# Nanobody variants against an HPr domain-containing protein

This site asks a binder to handle greasy and charged chemistry side by side. The target, an HPr domain-containing protein from candidate phyla bacteria, presents M48, L51 and T52 on a helix, next to a stretch where V40 and V42 alternate with acidic D39 and E41.

Target sequence: MIREKITILNENGLHALPASRFVRLAEKFKSDVTIAKDDVEVSGKSIMGILTLACEKGSKVVLTTSGDDEEKAMNALRKILEGQD

Starting nanobody: EVQLVESGGGLVQPGGSLRLSCAASGRTSSIAAMAWYRQAPGKGRELVAGILGSGGTLYADSVKGRFTISRDNAKNTLYLQMNSLRPEDTAVYYCAALVLRPLYDGGGKYVLETYWGQGTLVTVSS

Co-folded model of the target and the binder:
Amino acid sequence: MIREKITILNENGLHALPASRFVRLAEKFKSDVTIAKDDVEVSGKSIMGILTLACEKGSKVVLTTSGDDEEKAMNALRKILEGQD
Amino acid sequence: EVQLVESGGGLVQPGGSLRLSCAASGRTSSIAAMAWYRQAPGKGRELVAGILGSGGTLYADSVKGRFTISRDNAKNTLYLQMNSLRPEDTAVYYCAALVLRPLYDGGGKYVLETYWGQGTLVTVSS
Repeated sequence: MIREKITILNENGLHALPASRFVRLAEKFKSDVTIAKDDVEVSGKSIMGILTLACEKGSKVVLTTSGDDEEKAMNALRKILEGQD
Repeated sequence: EVQLVESGGGLVQPGGSLRLSCAASGRTSSIAAMAWYRQAPGKGRELVAGILGSGGTLYADSVKGRFTISRDNAKNTLYLQMNSLRPEDTAVYYCAALVLRPLYDGGGKYVLETYWGQGTLVTVSS
């Protein structure tokens, strides 16, 4: 299990396109993926959960990956939260 | 605890229309968002349309322009208007509600948990 505190740097946060990209990528990994904001936790593989969490640029979240590919999952998903493309 | 009961499924010819309903009961004040998913035989469950607590809506690309999601808050009922139906729309349609629930040993933490209805079958066939 890997747990990281991440500040979202994506200009659009986790809305619309970034949320869709995050979920689509998370679904490719076998690891469990969770993301939490303000002590509310959602599955990173749930598009409705991600959108309901309402993360904006500057939001501080906790990303957790757990499973055989947890390192690859963390590295890939962190890039979406911290990247612009 | 939230219960969801879907209705309105059936057999329809290509090009036809159906309106699905989902009645929510129980702790409905804890519902943060609602959605319709569908599952075709041998496939995974996929999002069709969702409506956020803010009123924002989203749709799968395959249904945009043909399906409309709406919610009647007074009746705690979610709707899906399905027009111009195609054989590939054939699936069991599930109502889903995202419900805020406290984690028992999470030290004041919460989870958004998805509750599902039992599903209603939509068959689009000649």

All structures and binding outcomes here are computed predictions, with no experimental measurement behind them. Numbering runs sequentially along each chain, not by an antibody scheme.

At the start, binder A35, L47, L58 and L98 surround target M48, and binder L52 rests on target L51. CDR3 lies along target residues 39 to 42, pairing backbone to backbone.

## CDR3 beside the target strand

Round 1 makes the CDR3 swaps G107P and G108A. G107 has no stable partner, and G108 grazes target D39. In silico, the pair should raise affinity, and it becomes the running best. P107 meets target R3, and A108 lies against target D39, V40 and E41. Binder L103 also reaches target E41, while binder K109 gains a backbone hydrogen bond to target D39. Replacing flexible glycines may settle the loop, though neither swap is tested alone.

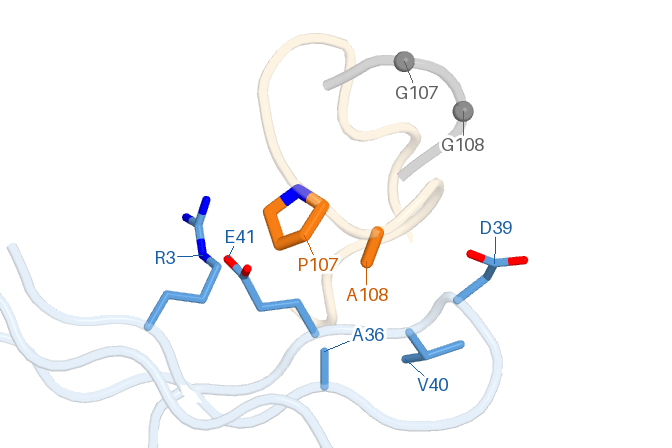
G107P and G108A near target R3, D39, V40 and E41, with old side chains gray, new ones orange and target residues blue. Only one of the repeated predictions is pictured each time, with dashes for its possible hydrogen bonds; the discussion ignores those that don't recur across predictions.

## Facing the target helix

Round 2 combines G50V in CDR2 with L98K in CDR3. G50 skims target M48, and L98 presses against it. The swaps presumably make the binder far inferior to the running best, and are dropped. No reliable pose emerges. Crowding M48 or burying a charge beside it could each be responsible.

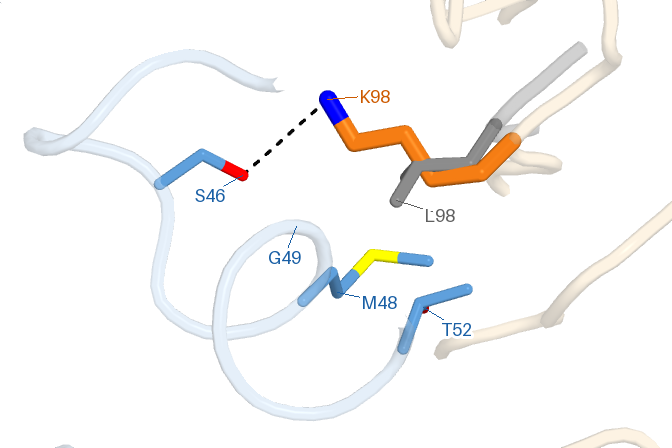
L98K with target S46, M48, G49 and T52.

Round 3 tries A32R in CDR1, where alanine just brushes target T52. The predicted verdict is an improved binder, and R32 is carried forward. Arginine touches T52 just as faintly, so the contacts do not explain the gain.

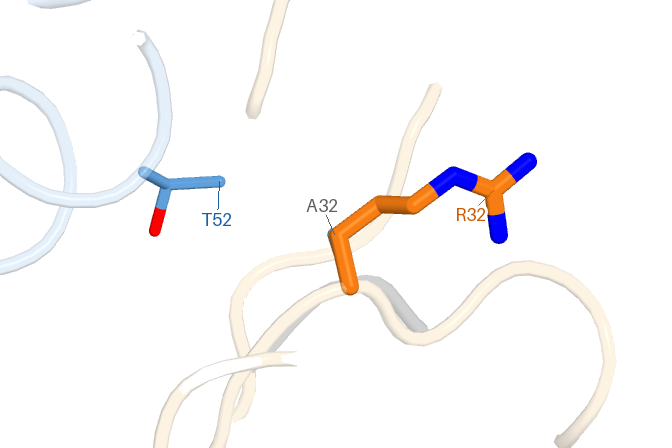
A32R beside target T52.

## The CDR3 tip near target R3 and E41

Round 4 tests P107Q, replacing the proline that leans on target R3. The modelled binder holds the target about as firmly, and P107 stays. Glutamine also leans on R3, suggesting that the proline ring is dispensable.

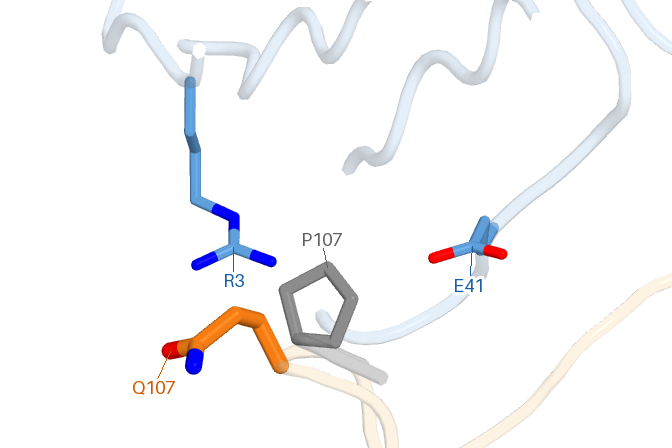
P107Q with target R3 and E41.

Round 5 pairs P107W with T114S. P107 contacts target R3, while T114, further along CDR3, has no lasting contact. Predicted binding is on par with the running best, so neither is kept. Tryptophan still meets R3 and S114 stays free, but binder L103 leaves target E41 and binder A108 leaves target V40. The extra bulk seems to buy nothing.

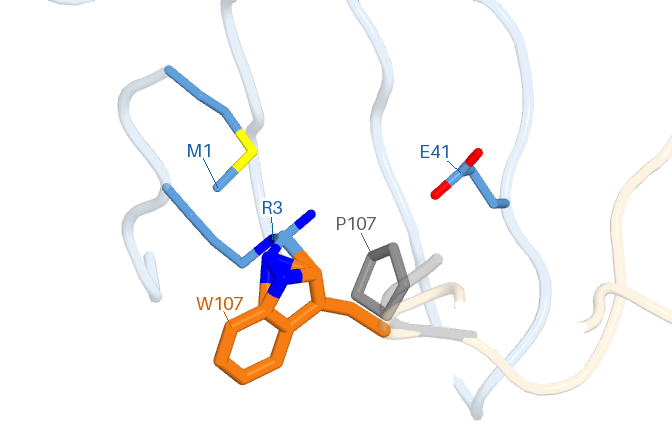
P107W with target M1, R3 and E41.

Round 6 introduces L103R and P107R at residues touching target E41 and R3, respectively. The computed outcome is flat for binding, and the running best stands. Both arginines form salt bridges with E41, and R107 hydrogen-bonds to target T34. However, R107 sits near the positive R3, and binder A108 loses target V40 and E41. Gains and costs may cancel.

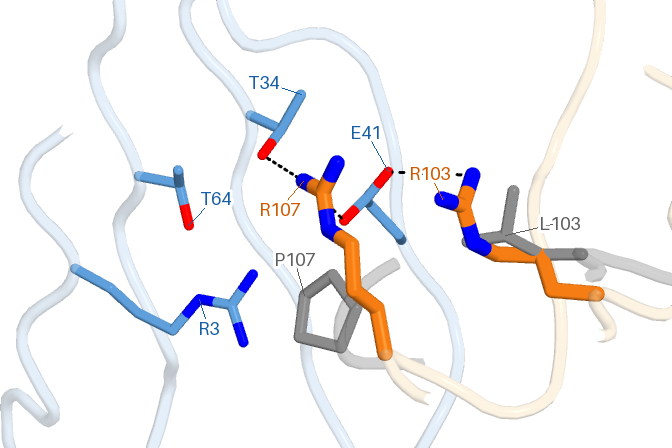
L103R and P107R with target R3, T34, E41 and T64.

## CDR2 around target M48

Round 7 combines G50V with L58W. G50 lightly touches target M48, and L58 covers target M48 and L51. In silico, the pair should lower affinity sharply, and it is discarded. V50 now presses on M48, W58 retains only L51, and binder L98 picks up target T52. Added bulk probably distorts the fit around M48. Sharing G50V with round 2 makes that swap a suspect, without isolating it.

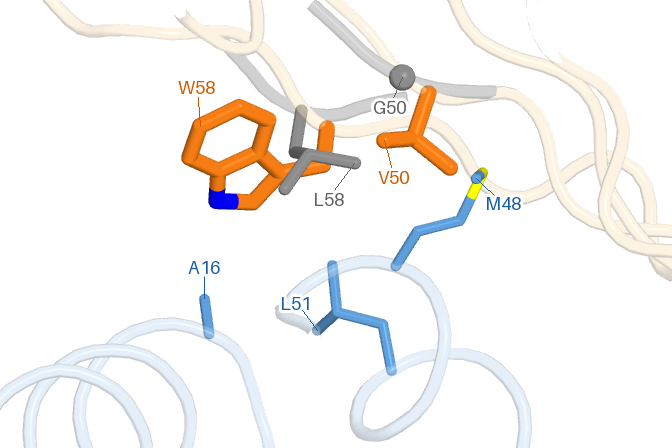
G50V and L58W with target A16, M48 and L51.

## Between strand and helix

Round 8 makes the CDR3 swaps L100F and L112F. L100 touches target V40; L112 nestles among target V40, V42 and T52, with a backbone hydrogen bond to target E41. The binder is presumably inferior to the running best, so both leucines stay. The phenylalanines preserve those contacts and F112 adds target L53, but binder L98 shifts from target M48 to G49 and T52. The larger rings may push CDR3 out of position.

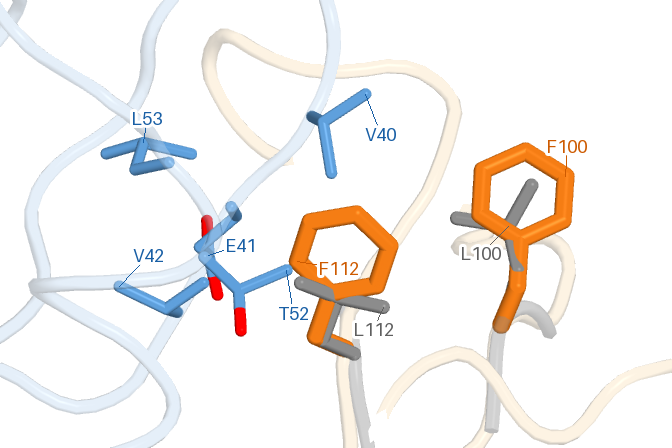
L100F and L112F with target V40, E41, V42, T52 and L53.

Round 9 tries R32S and L112D. R32 grazes target T52, while L112 spans target V40, V42 and T52. The predicted verdict is a severely impaired binder, which is set aside. S32 still grazes T52. D112 keeps its backbone bond and V42 contact and hydrogen-bonds to the target S43 backbone, but loses V40 and T52. Binder L58, L103 and P107 also lose target M48, E41 and R3, respectively. A carboxylate in a greasy groove is the likelier culprit, since shedding its water is costly.

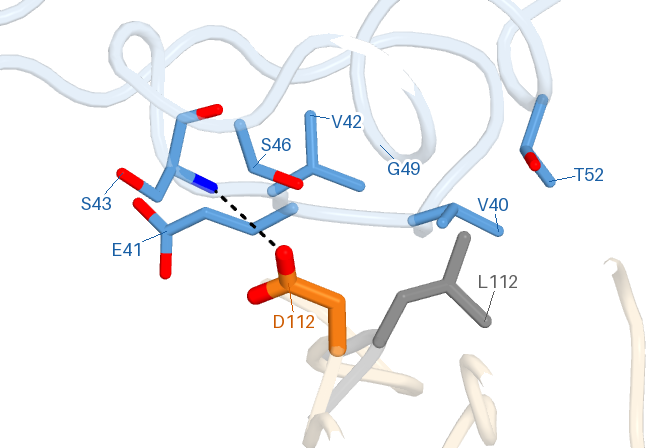
L112D with target V40, E41, V42, S43 and T52.

## The CDR3 tip and its neighbors

Round 10 brings L103N and Y104R into CDR3. L103 rests on target E41, and Y104 has no regular partner. The modelled hold is about equally firm, and neither swap is retained. N103 scarcely reaches E41 and R104 stays unengaged, suggesting that the leucine contact contributes little.

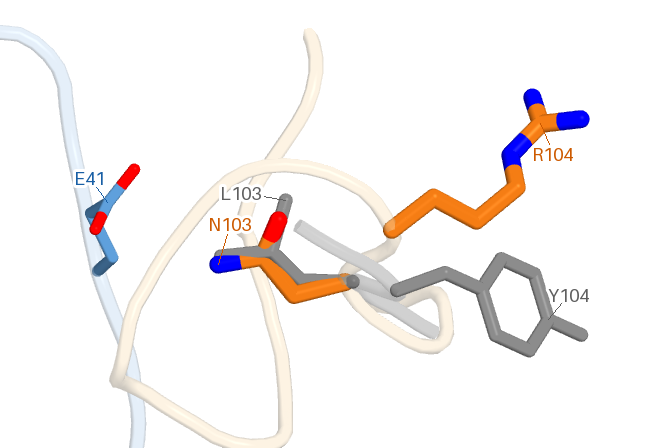
L103N and Y104R with target E41.

Round 11 tests P107R alone, at the proline lying against target R3. Predicted binding is level with the running best, which keeps proline. Arginine lies against R3 despite their like charges, without the salt bridge of round 6. This position appears to accept very different side chains.

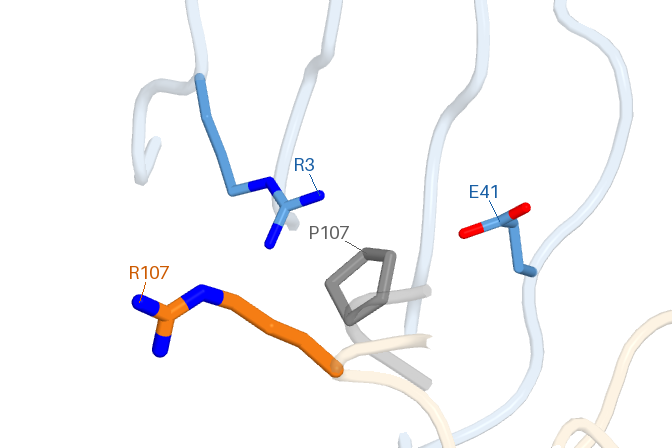
P107R with target R3 and E41.

Round 12 pairs R32N with L100V. R32 skims target T52, and L100 contacts target V40. The computed effect on binding is flat, and the pair is left behind. N32 still skims T52, while the shorter V100 loses V40, as does binder Y110. Neither these V40 contacts nor a positive charge at binder position 32 seems essential.

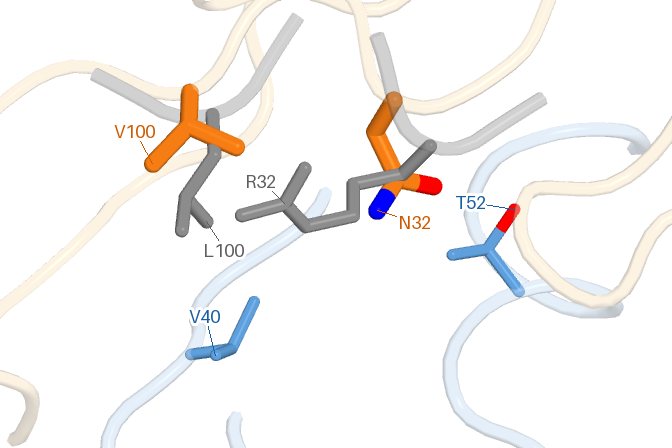
R32N and L100V with target V40 and T52.

## Along target D39 to E41

Round 13 combines L52Y in CDR2 with Y110N in CDR3. L52 touches target L51; Y110 covers target V40 and pairs with the target backbone at D39 and E41. In silico, the swaps should leave affinity about the same, and are not adopted. Y52 adds target M48 as binder L58 loses it. N110 keeps the backbone pairing and trades V40 for another hydrogen bond to the D39 backbone. These exchanges may balance.

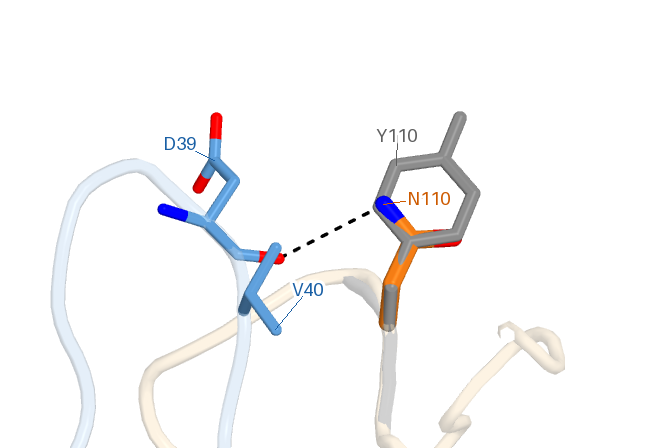
Y110N with target D39 and V40.

Round 14 makes R32W and Y110R. R32 brushes target T52, and Y110 lies along target D39, V40 and E41. The binder is presumably far inferior to the running best, and both swaps are dropped. W32 has no stable contact, R110 retains the tyrosine's contacts, and binder V111 gains target E41. These small changes do not explain the large drop, and neither swap can be singled out.

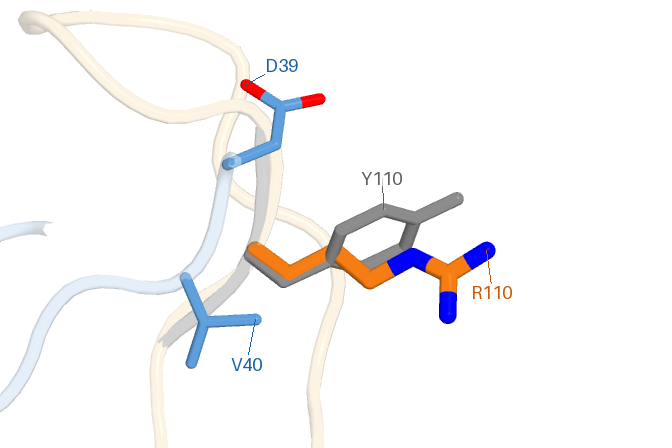
Y110R with target D39 and V40.

Round 15 tries L103S and E113K in CDR3. L103 touches target E41, while E113 has no consistent partner. The predicted verdict is an improved binder, which becomes the running best. Neither new residue steadily contacts the target, but binder P107 now reaches E41. The loop may reseat, or the charge reversal may suit the acidic target stretch from a distance; the pair shares the credit.

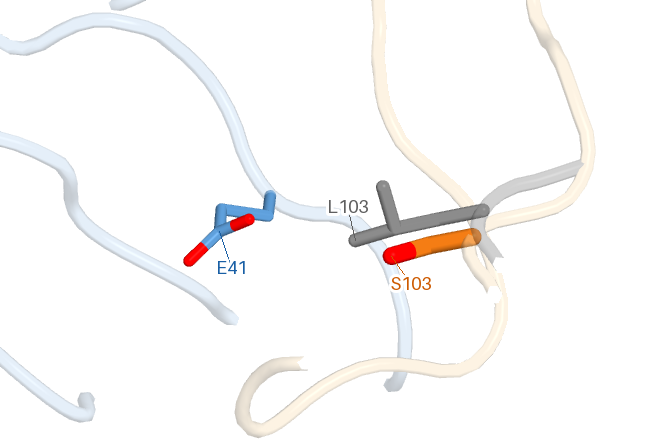
L103S beside target E41.

Round 16 tests K109H in CDR3, where lysine rests on target D39 and bonds to its backbone. The modelled binder holds about as firmly, so K109 stays. Histidine touches and hydrogen-bonds to D39, and binder V111 gains target E41. A full positive charge here seems unnecessary.

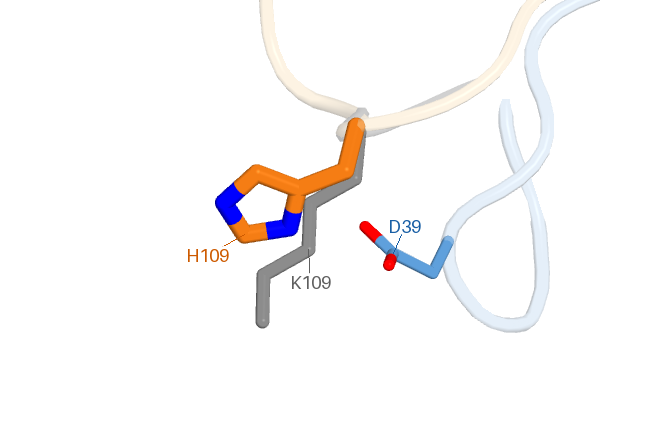
K109H beside target D39.

## The whole interface

The overall best is the round 15 design, carrying A32R, L103S, G107P, G108A and E113K. It ranks far above the start in predicted binding, with a confidently modelled interface.

Final nanobody: EVQLVESGGGLVQPGGSLRLSCAASGRTSSIRAMAWYRQAPGKGRELVAGILGSGGTLYADSVKGRFTISRDNAKNTLYLQMNSLRPEDTAVYYCAALVLRPSYDGPAKYVLKTYWGQGTLVTVSS

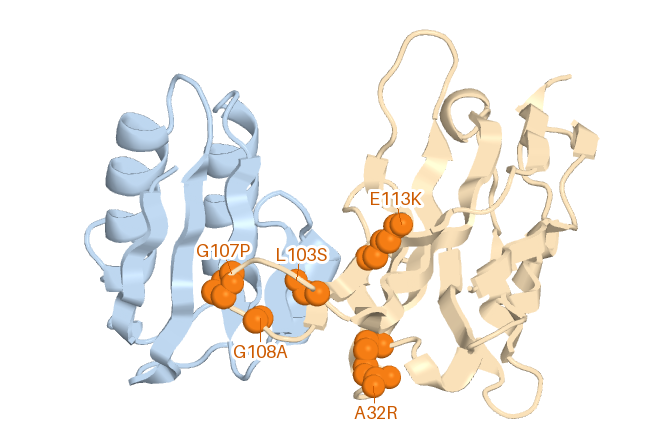
The final complex, with the target pale blue, the binder pale orange and side chains that differ from the start as orange spheres.

The predictions favor a snug, nonpolar cradle for target M48 and L51, built from binder A35, L47, L52, L58 and L98, with G50 apparently leaving room. They also favor leucine at binder position 112, against target V40, V42 and T52, and backbone pairing from binder positions 109, 110 and 112 to target D39 and E41.

Around that core, the preferred binder has P107 with A108 in place of glycines, S103 with K113, and R32. Positions 103, 107 and 109 tolerate varied side chains, and added salt bridges to target E41 bring no predicted net gain. The combinations to avoid, each tested only as paired swaps, put bulk or charge at binder positions 50, 58 and 98, phenylalanines at 100 and 112, aspartate at 112 with serine at 32, or tryptophan at 32 with arginine at 110.